A minibinder against a Chloroflexota NIPSNAP domain-containing protein

A helical tyrosine stood out at the binding site of this NIPSNAP domain-containing protein from a Chloroflexota bacterium. Around it lay acidic and nonpolar helix residues, a cluster of arginines and an isoleucine-bearing strand. All structures and binding changes described here were computed, and none was measured.

Target sequence: MIAQLRVYTINLGQMDAWLKIFHAEAMPLIRKHGMDVDGMWTDLPRERFIWFRTYQDEADMERRDAAFYGDPEWLELMDRIRAHEAHREITIVRQVSILS

Starting 80-residue binder: MRELRPIVRLPRRFELLSVEARESPNGKVAIVKITVRDRRTGRVRRVTVYVRLDGDGKDPLEFTSSDGNIEEIDVEVEVR

Modelled complex:
């Protein structure tokens, strides 16, 4: 399993607004394209939003990301959502299994 | 099927090793895969960029990378 570790720096004072628009508008569209949201956190100062977007493998990631970024519904929404974000860092990560 | 010509600009710190581009199935996005060597460390890094095709080819929509952002990378796609 492959994921994108997504770390967003959210504009000062906008974390609550960000959480609302992410839940109401971004998440349904992510799920429309078959991508999964695995865990959502903030840092303690509530300045960063941290989450994982999960895929089966790299080919699955490319397929779903291309469909998502090409969706007119996302293109209509993108600027409004990203207006809350000062910075985005996206790193591709692999799942590991740790057995006890 | 359209021919895509990716144009990549990098700072001198990075050596361009490869670029490939392909069209998404619905034709609205180019998937551009870029492999570079960091000349300072010798590490190979990979970046995938999704570029909007139903505009002028100058609208990168998202960057993802194997190990952190490369902030100074610039990507465009020319359609032929």
């Amino acid at each position: 399993m492959i994921a994108q570790l997504r770390v967003y720096t959210i504009n000062l004072g906008q974390m609550d607004a960000w959480l609302k628009i992410f839940h109401a508008e971004a998440m349904p569209l992510i799920r429309k394209h078959g991508m999964d949201v695995d865990g959502m956190w903030t840092d303690l100062p509530r300045e960063r939003f941290i989450w994982f977007r999960t895929y089966q493998d790299e080919a699955d990631m490319e397929r779903r990301d291309a469909a998502f970024y090409g969706d007119p519904e996302w293109l209509e929404l993108m600027d409004r959502i990203r207006a809350h974000e000062a910075h985005r860092e996206i790193t591709i990560v692999r799942q590991v299994s740790i057995l006890s | 099927m359209r021919e895509l010509r990716p144009i990549v600009r990098l700072p001198r710190r990075f050596e361009l090793l490869s670029v490939e581009a392909r069209e998404s199935p619905n034709g609205k996005v180019a998937i551009v895969k870029i492999t570079v060597r960091d000349r300072r460390t010798g590490r190979v890094r990979r970046v995938t960029v999704y570029v909007r095709l139903d505009g002028d080819g100058k609208d990168p929509l998202e960057f993802t990378s194997s190990d952190g952002n490369i902030e100074e990378i610039d990507v465009e796609v020319e359609v032929r």

At the start, binder V29, Y50, L61 and E62 surrounded that tyrosine, target Y69. Binder E62 also paired with target R6, R82 and R88, while binder R22 and K33 paired with the target's own E62. The backbone of binder S65 hydrogen-bonded to that of target I90 and I92.

1. Y50R/L61E was predicted to hurt binding badly. Binder Y50, on strand 4, had lain against target D65, A66 and Y69, and binder L61, on strand 5, against target Y69, L75 and M78. The variant could not be placed reliably. Charges probably suited these packing sites poorly, though neither swap could be blamed alone.

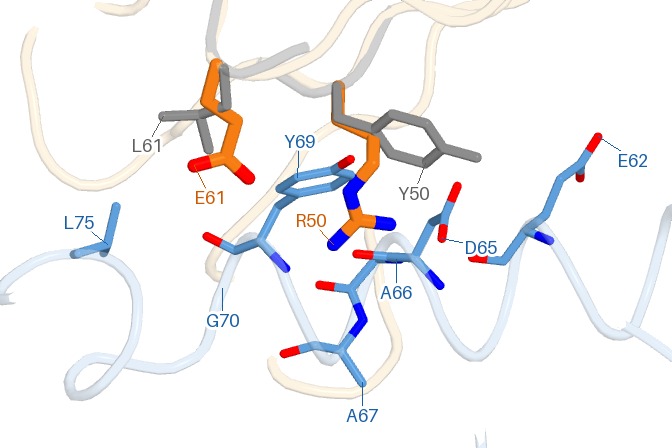
Y50R/L61E laid onto the earlier pose, with old side chains gray, new ones orange and target residues, including D65, Y69 and L75, blue. Here and below, any dashes link polar atoms that lie close in one sampled model; the text counts only contacts that most of the models share.

2. With N26S/S66D, the binder was expected to bind more tightly, and this variant became the current lead. Both swaps were in loops. Binder residue 26 lost a marginal contact with target G70, and residue 66 still only grazed target T91 and I92. Binder N69 gained a backbone hydrogen bond to target E89, suggesting an indirect benefit that could have come from either swap.

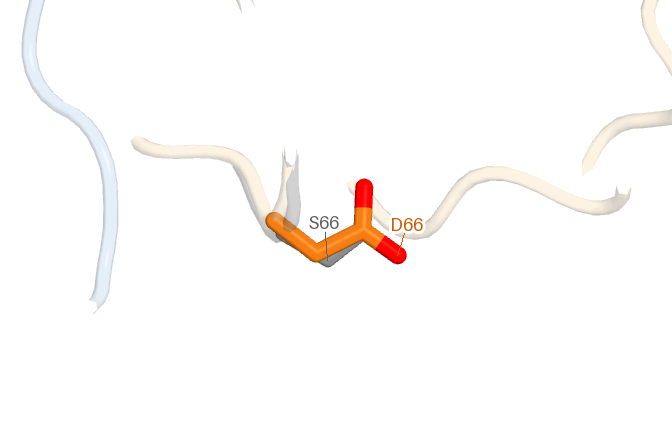
S66D, with no target residue near enough to be drawn.

3. K28G/E62P was modelled as strongly unfavorable. The binder loop at 28 let go of target G70. On strand 5, proline merely brushed target I90, giving up the glutamate's arginine salt bridges and its hydrogen bond to target Y69. Binder V29, K33 and Y50 lost contacts too. Removing the charge looked the likelier cause, but the swaps came together.

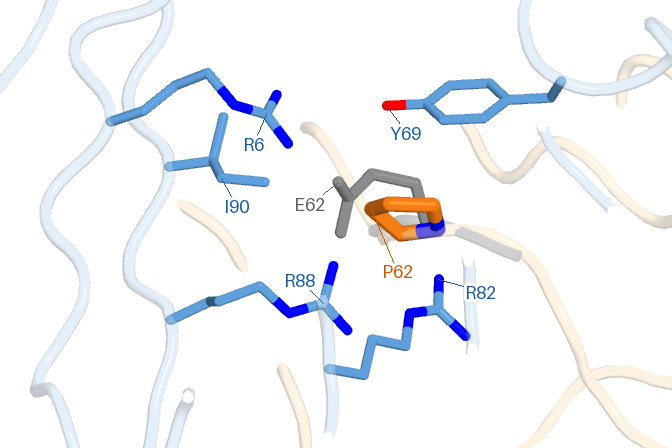
E62P beside target R6, Y69, R82, R88 and I90.

4. V29M/S65F seemed, in the prediction, to weaken binding greatly. Binder V29, on strand 3, had nestled against target A66 and Y69, while S65, on strand 5, had paired with the target strand. No dependable pose emerged, so contacts could not show which larger side chain was responsible.

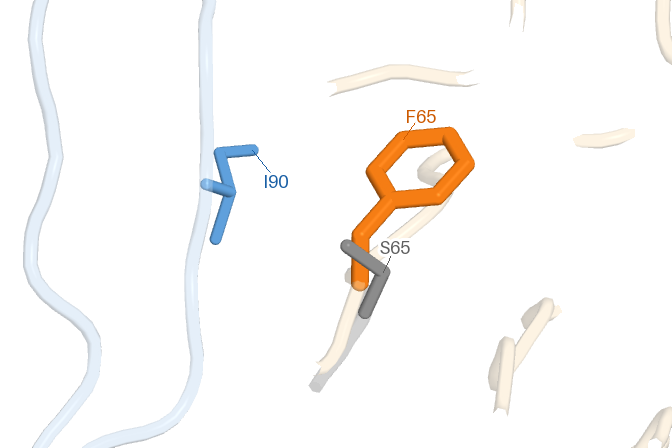
S65F beside target I90.

5. With L61A/N69Y, much looser binding was expected. Alanine kept the backbone hydrogen bond to target R82 but lacked leucine's reach to target Y69, L75 and M78. In the binder loop, N69 had hydrogen-bonded to target H87, R88 and E89, whereas tyrosine only skimmed that strand. Either loss could have mattered, and new packing by binder K28 and V29 did not compensate.

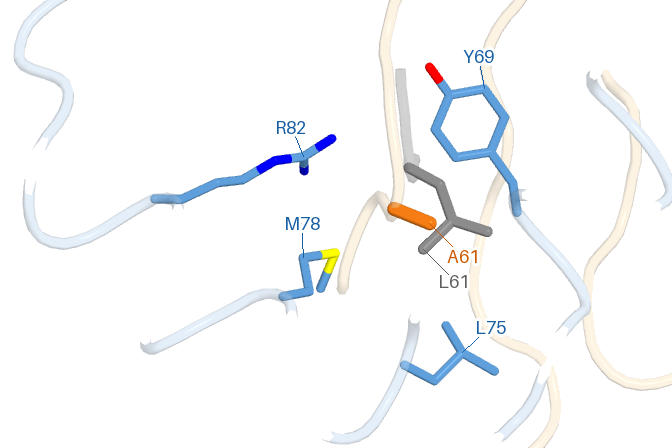
L61A with target Y69, L75, M78 and R82.

6. E62Y was computed to be highly unfavorable, and the binder found no convincing placement. This lone swap replaced a compact carboxylate with a bulky neutral ring, which presumably could neither fit beside target Y69 nor balance the charge of target R6, R82 and R88.

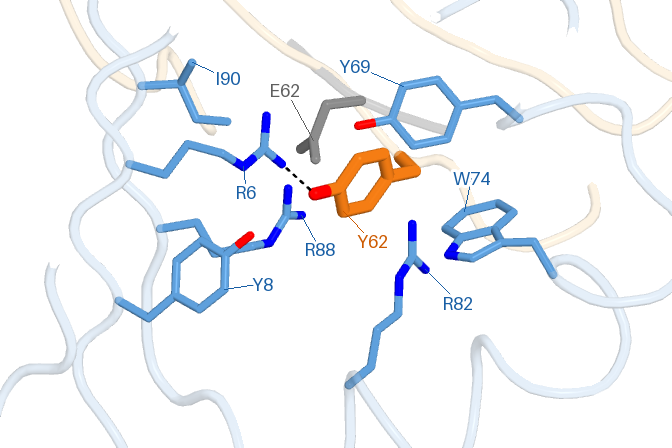
E62Y among target residues including R6, Y69, R82 and R88.

7. S65Y was predicted to help binding and joined N26S/S66D in the current lead. Tyrosine made the same backbone hydrogen bonds to target I90 and I92 as serine had. Binder N69 gained a hydrogen bond to the target I90 backbone and lost one to target E89, and binder Y50 lost one to target D65. These trades did not clearly explain the gain. Tyrosine's preference for strands may have steadied the pairing.

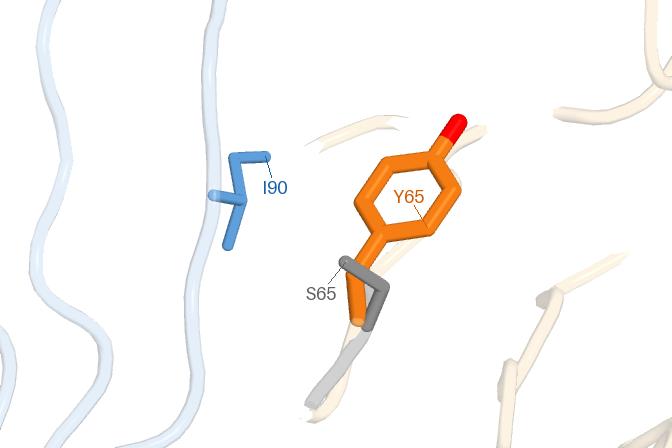
S65Y beside target I90.

8. With E62Q, the binder was expected to hold far less tightly. Glutamine still lay against target Y69 and hydrogen-bonded to target R82, but the salt bridges vanished, along with some packing by binder V29, Y50 and T64. Since glutamine is nearly the size of glutamate, this pointed to the negative charge itself, which proline and tyrosine had also lacked.

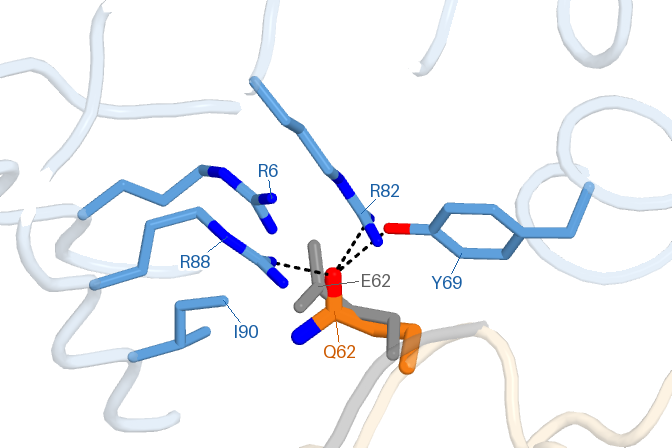
E62Q with target R6, Y69, R82, R88 and I90.

9. Y65Q came out as strongly unfavorable in the model. The backbone pairing with target I90 and I92 survived, though binder Y50 left target E62 and binder N69 lost its bond to target I90. The ring may therefore have helped to position neighboring parts of the interface.

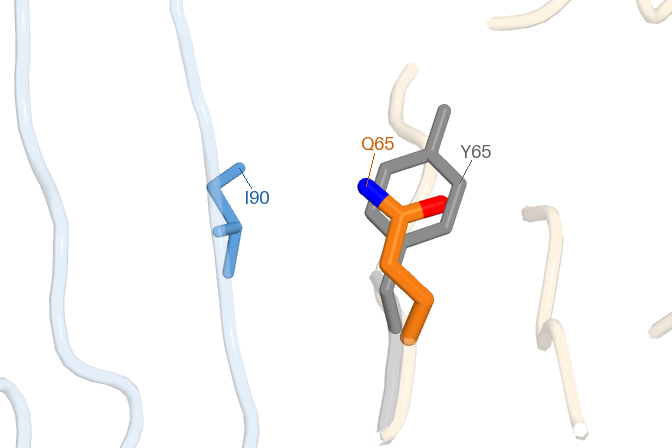
Y65Q beside target I90.

10. G68T was predicted to be about neutral for binding and was not kept. The loop glycine had grazed target T91, and threonine made no lasting contact. Binder D67 gained a backbone hydrogen bond to target T91 and binder I31 reached target E62, perhaps offsetting the lost bond from binder N69 to target I90.

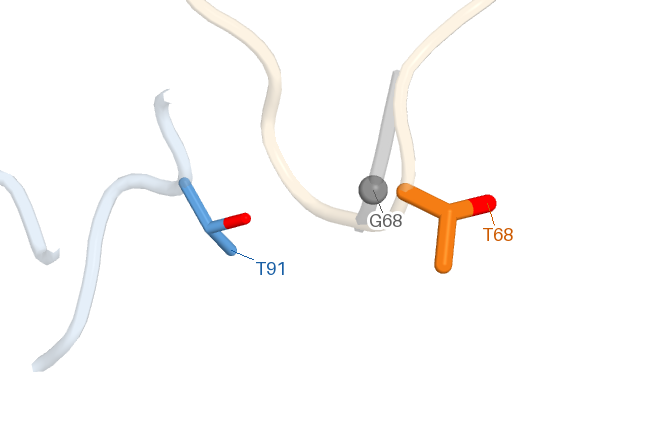
G68T near target T91.

11. With Y50Q, far weaker binding was expected. In the current lead, the tyrosine spread across target E62, D65, A66 and Y69, whereas the glutamine variant had no trustworthy pose. A flexible polar chain was probably a poor substitute for a flat ring against this helix.

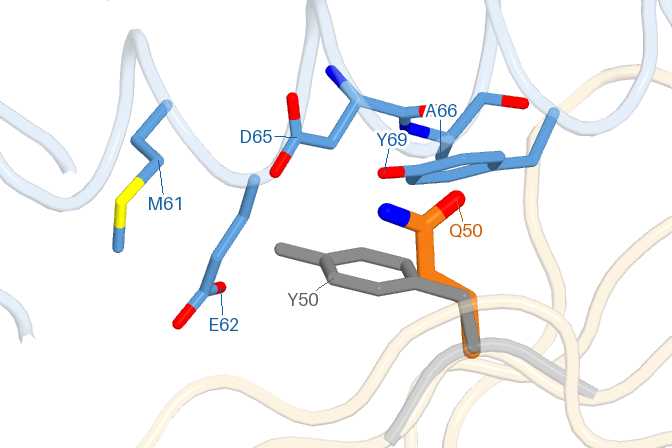
Y50Q laid onto the earlier pose, facing target M61, E62, D65, A66 and Y69.

12. Y50W was computed to be unfavorable. Tryptophan still covered target D65, A66 and Y69 but missed target E62. The penalty was smaller than for glutamine, suggesting that an aromatic face did much of the work and that tyrosine's shape or hydroxyl suited it better.

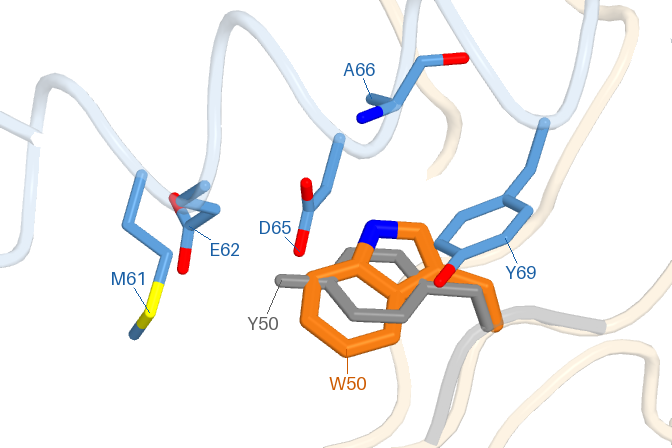
Y50W facing target M61, E62, D65, A66 and Y69.

13. T64M/Y65D was predicted to damage binding severely. On strand 5, binder T64 had rested on target I90 and I92, while methionine met target Q4 and I90. Aspartate lost the backbone pairing, and binder Y50 slipped off target E62. The strand contact appeared disrupted, with each swap's share unresolved.

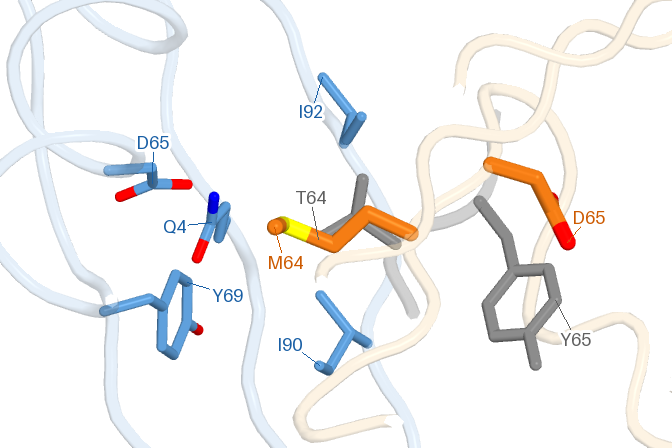
T64M/Y65D with target Q4, D65, Y69, I90 and I92.

14. With Y65D alone, the binder was again expected to bind far less tightly. Its backbone bonds gave way to glancing contact with target I90, T91 and I92, and binder V29, Y50 and T64 lost packing. Aspartate is a poor strand former, which plausibly explained this. It sufficed for a large loss, leaving the effect of T64M unknown.

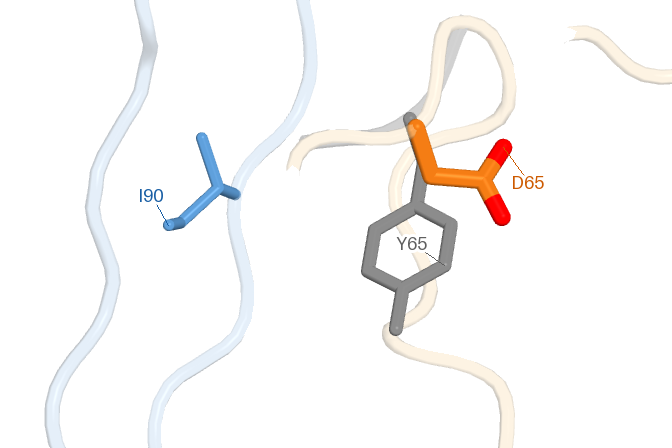
Y65D beside target I90.

15. D54W/D67H had essentially no modelled effect and was not carried forward. Tryptophan brushed target L75 where aspartate had made no regular contact, and histidine grazed target T91 just as its predecessor had. Binder Y50 lost its contact with target E62. Both loop positions seemed peripheral.

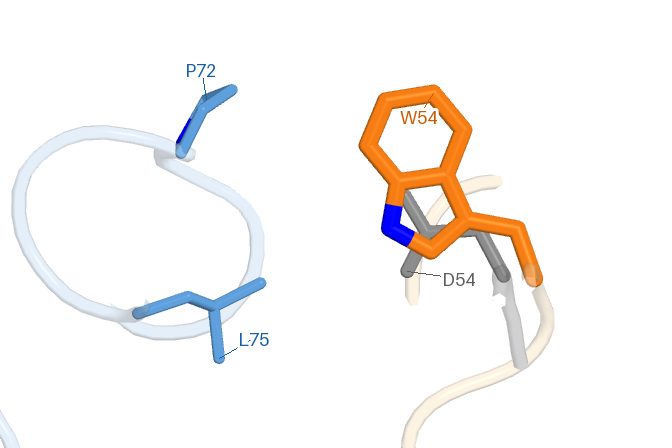
D54W near target P72 and L75.

16. Y65F looked binding-neutral in the prediction, so the current lead kept tyrosine. Phenylalanine preserved the backbone bonds to target I90 and I92, implying that the hydroxyl was dispensable. It also cast suspicion on V29M in the earlier V29M/S65F variant.

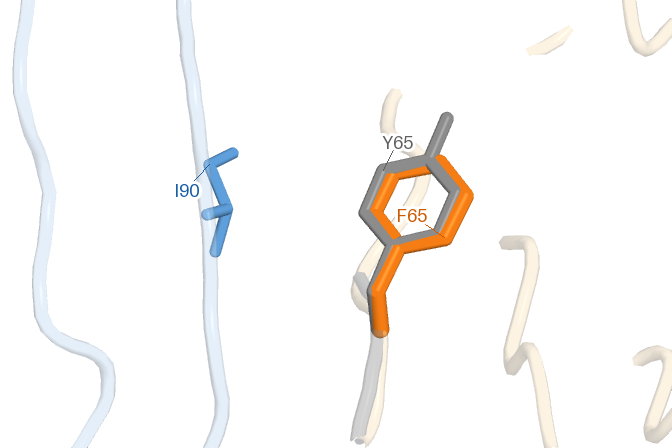
Y65F beside target I90.

17. With R52L, the binder was expected to bind about as tightly, and arginine stayed. On strand 4, leucine settled against target L75, which arginine had scarcely reached. Binder I31 gained packing against target E62, and binder Y50 a hydrogen bond to target D65. Why these additions brought no benefit was unclear.

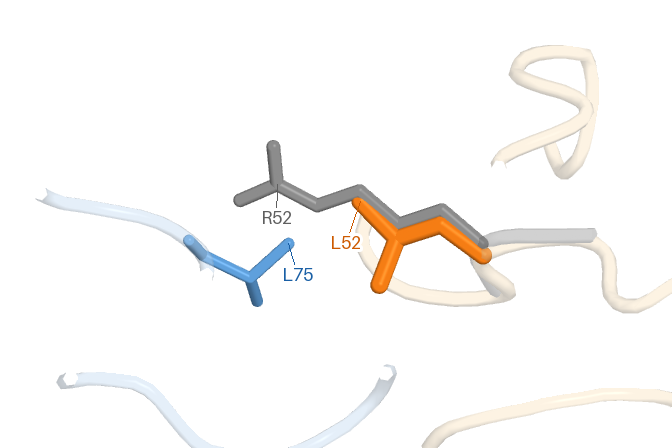
R52L beside target L75.

18. I31H/Y65N was computed to be very unfavorable. Binder I31, on strand 3, had covered target A66, and binder Y65 had paired with the target strand, but the variant gave no reliable pose. Losing the ring fitted the earlier glutamine and aspartate results, although a polar histidine against alanine may also have contributed.

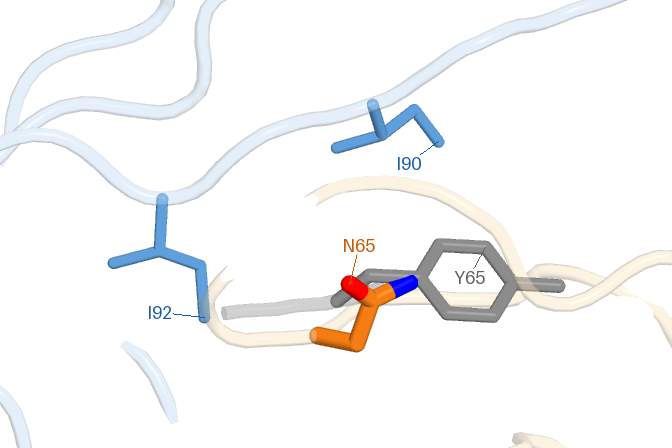
Y65N beside target I90 and I92.

The best design overall carried N26S/S66D/S65Y. It was predicted to bind far better than the start, with a confidently modelled interface.

Final sequence: MRELRPIVRLPRRFELLSVEARESPSGKVAIVKITVRDRRTGRVRRVTVYVRLDGDGKDPLEFTYDDGNIEEIDVEVEVR

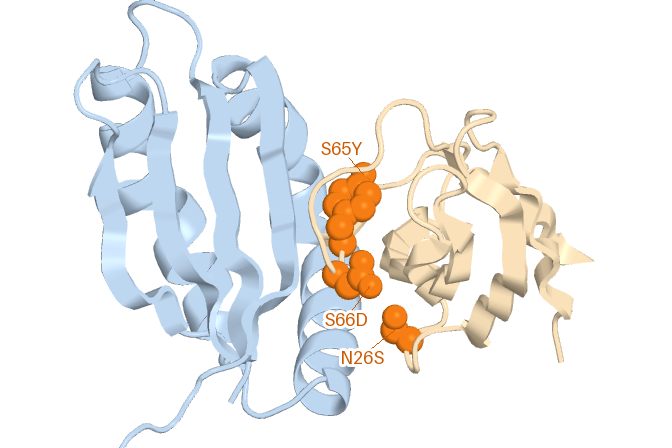
The final complex, with the target pale blue, the binder pale orange and the N26S/S66D/S65Y side chains as orange spheres.

The predictions favored a binder that enclosed target Y69 while pairing with the target strand at I90 and I92. They called for glutamate at binder position 62, facing the arginines, tyrosine at 50 against the helix, and tyrosine or phenylalanine at 65 in the paired strand. The best design also retained binder V29, I31, L61 and T64 for packing and N69 for hydrogen bonding, though these were changed only in combination, and the salt-bridging R22 and K33 were never varied. The swaps tried at binder positions 52, 54, 67 and 68 made little difference. Above all, the predictions argued against removing the charge at binder position 62, replacing the tyrosine at 50, or trading the ring at 65 for a nonaromatic polar side chain.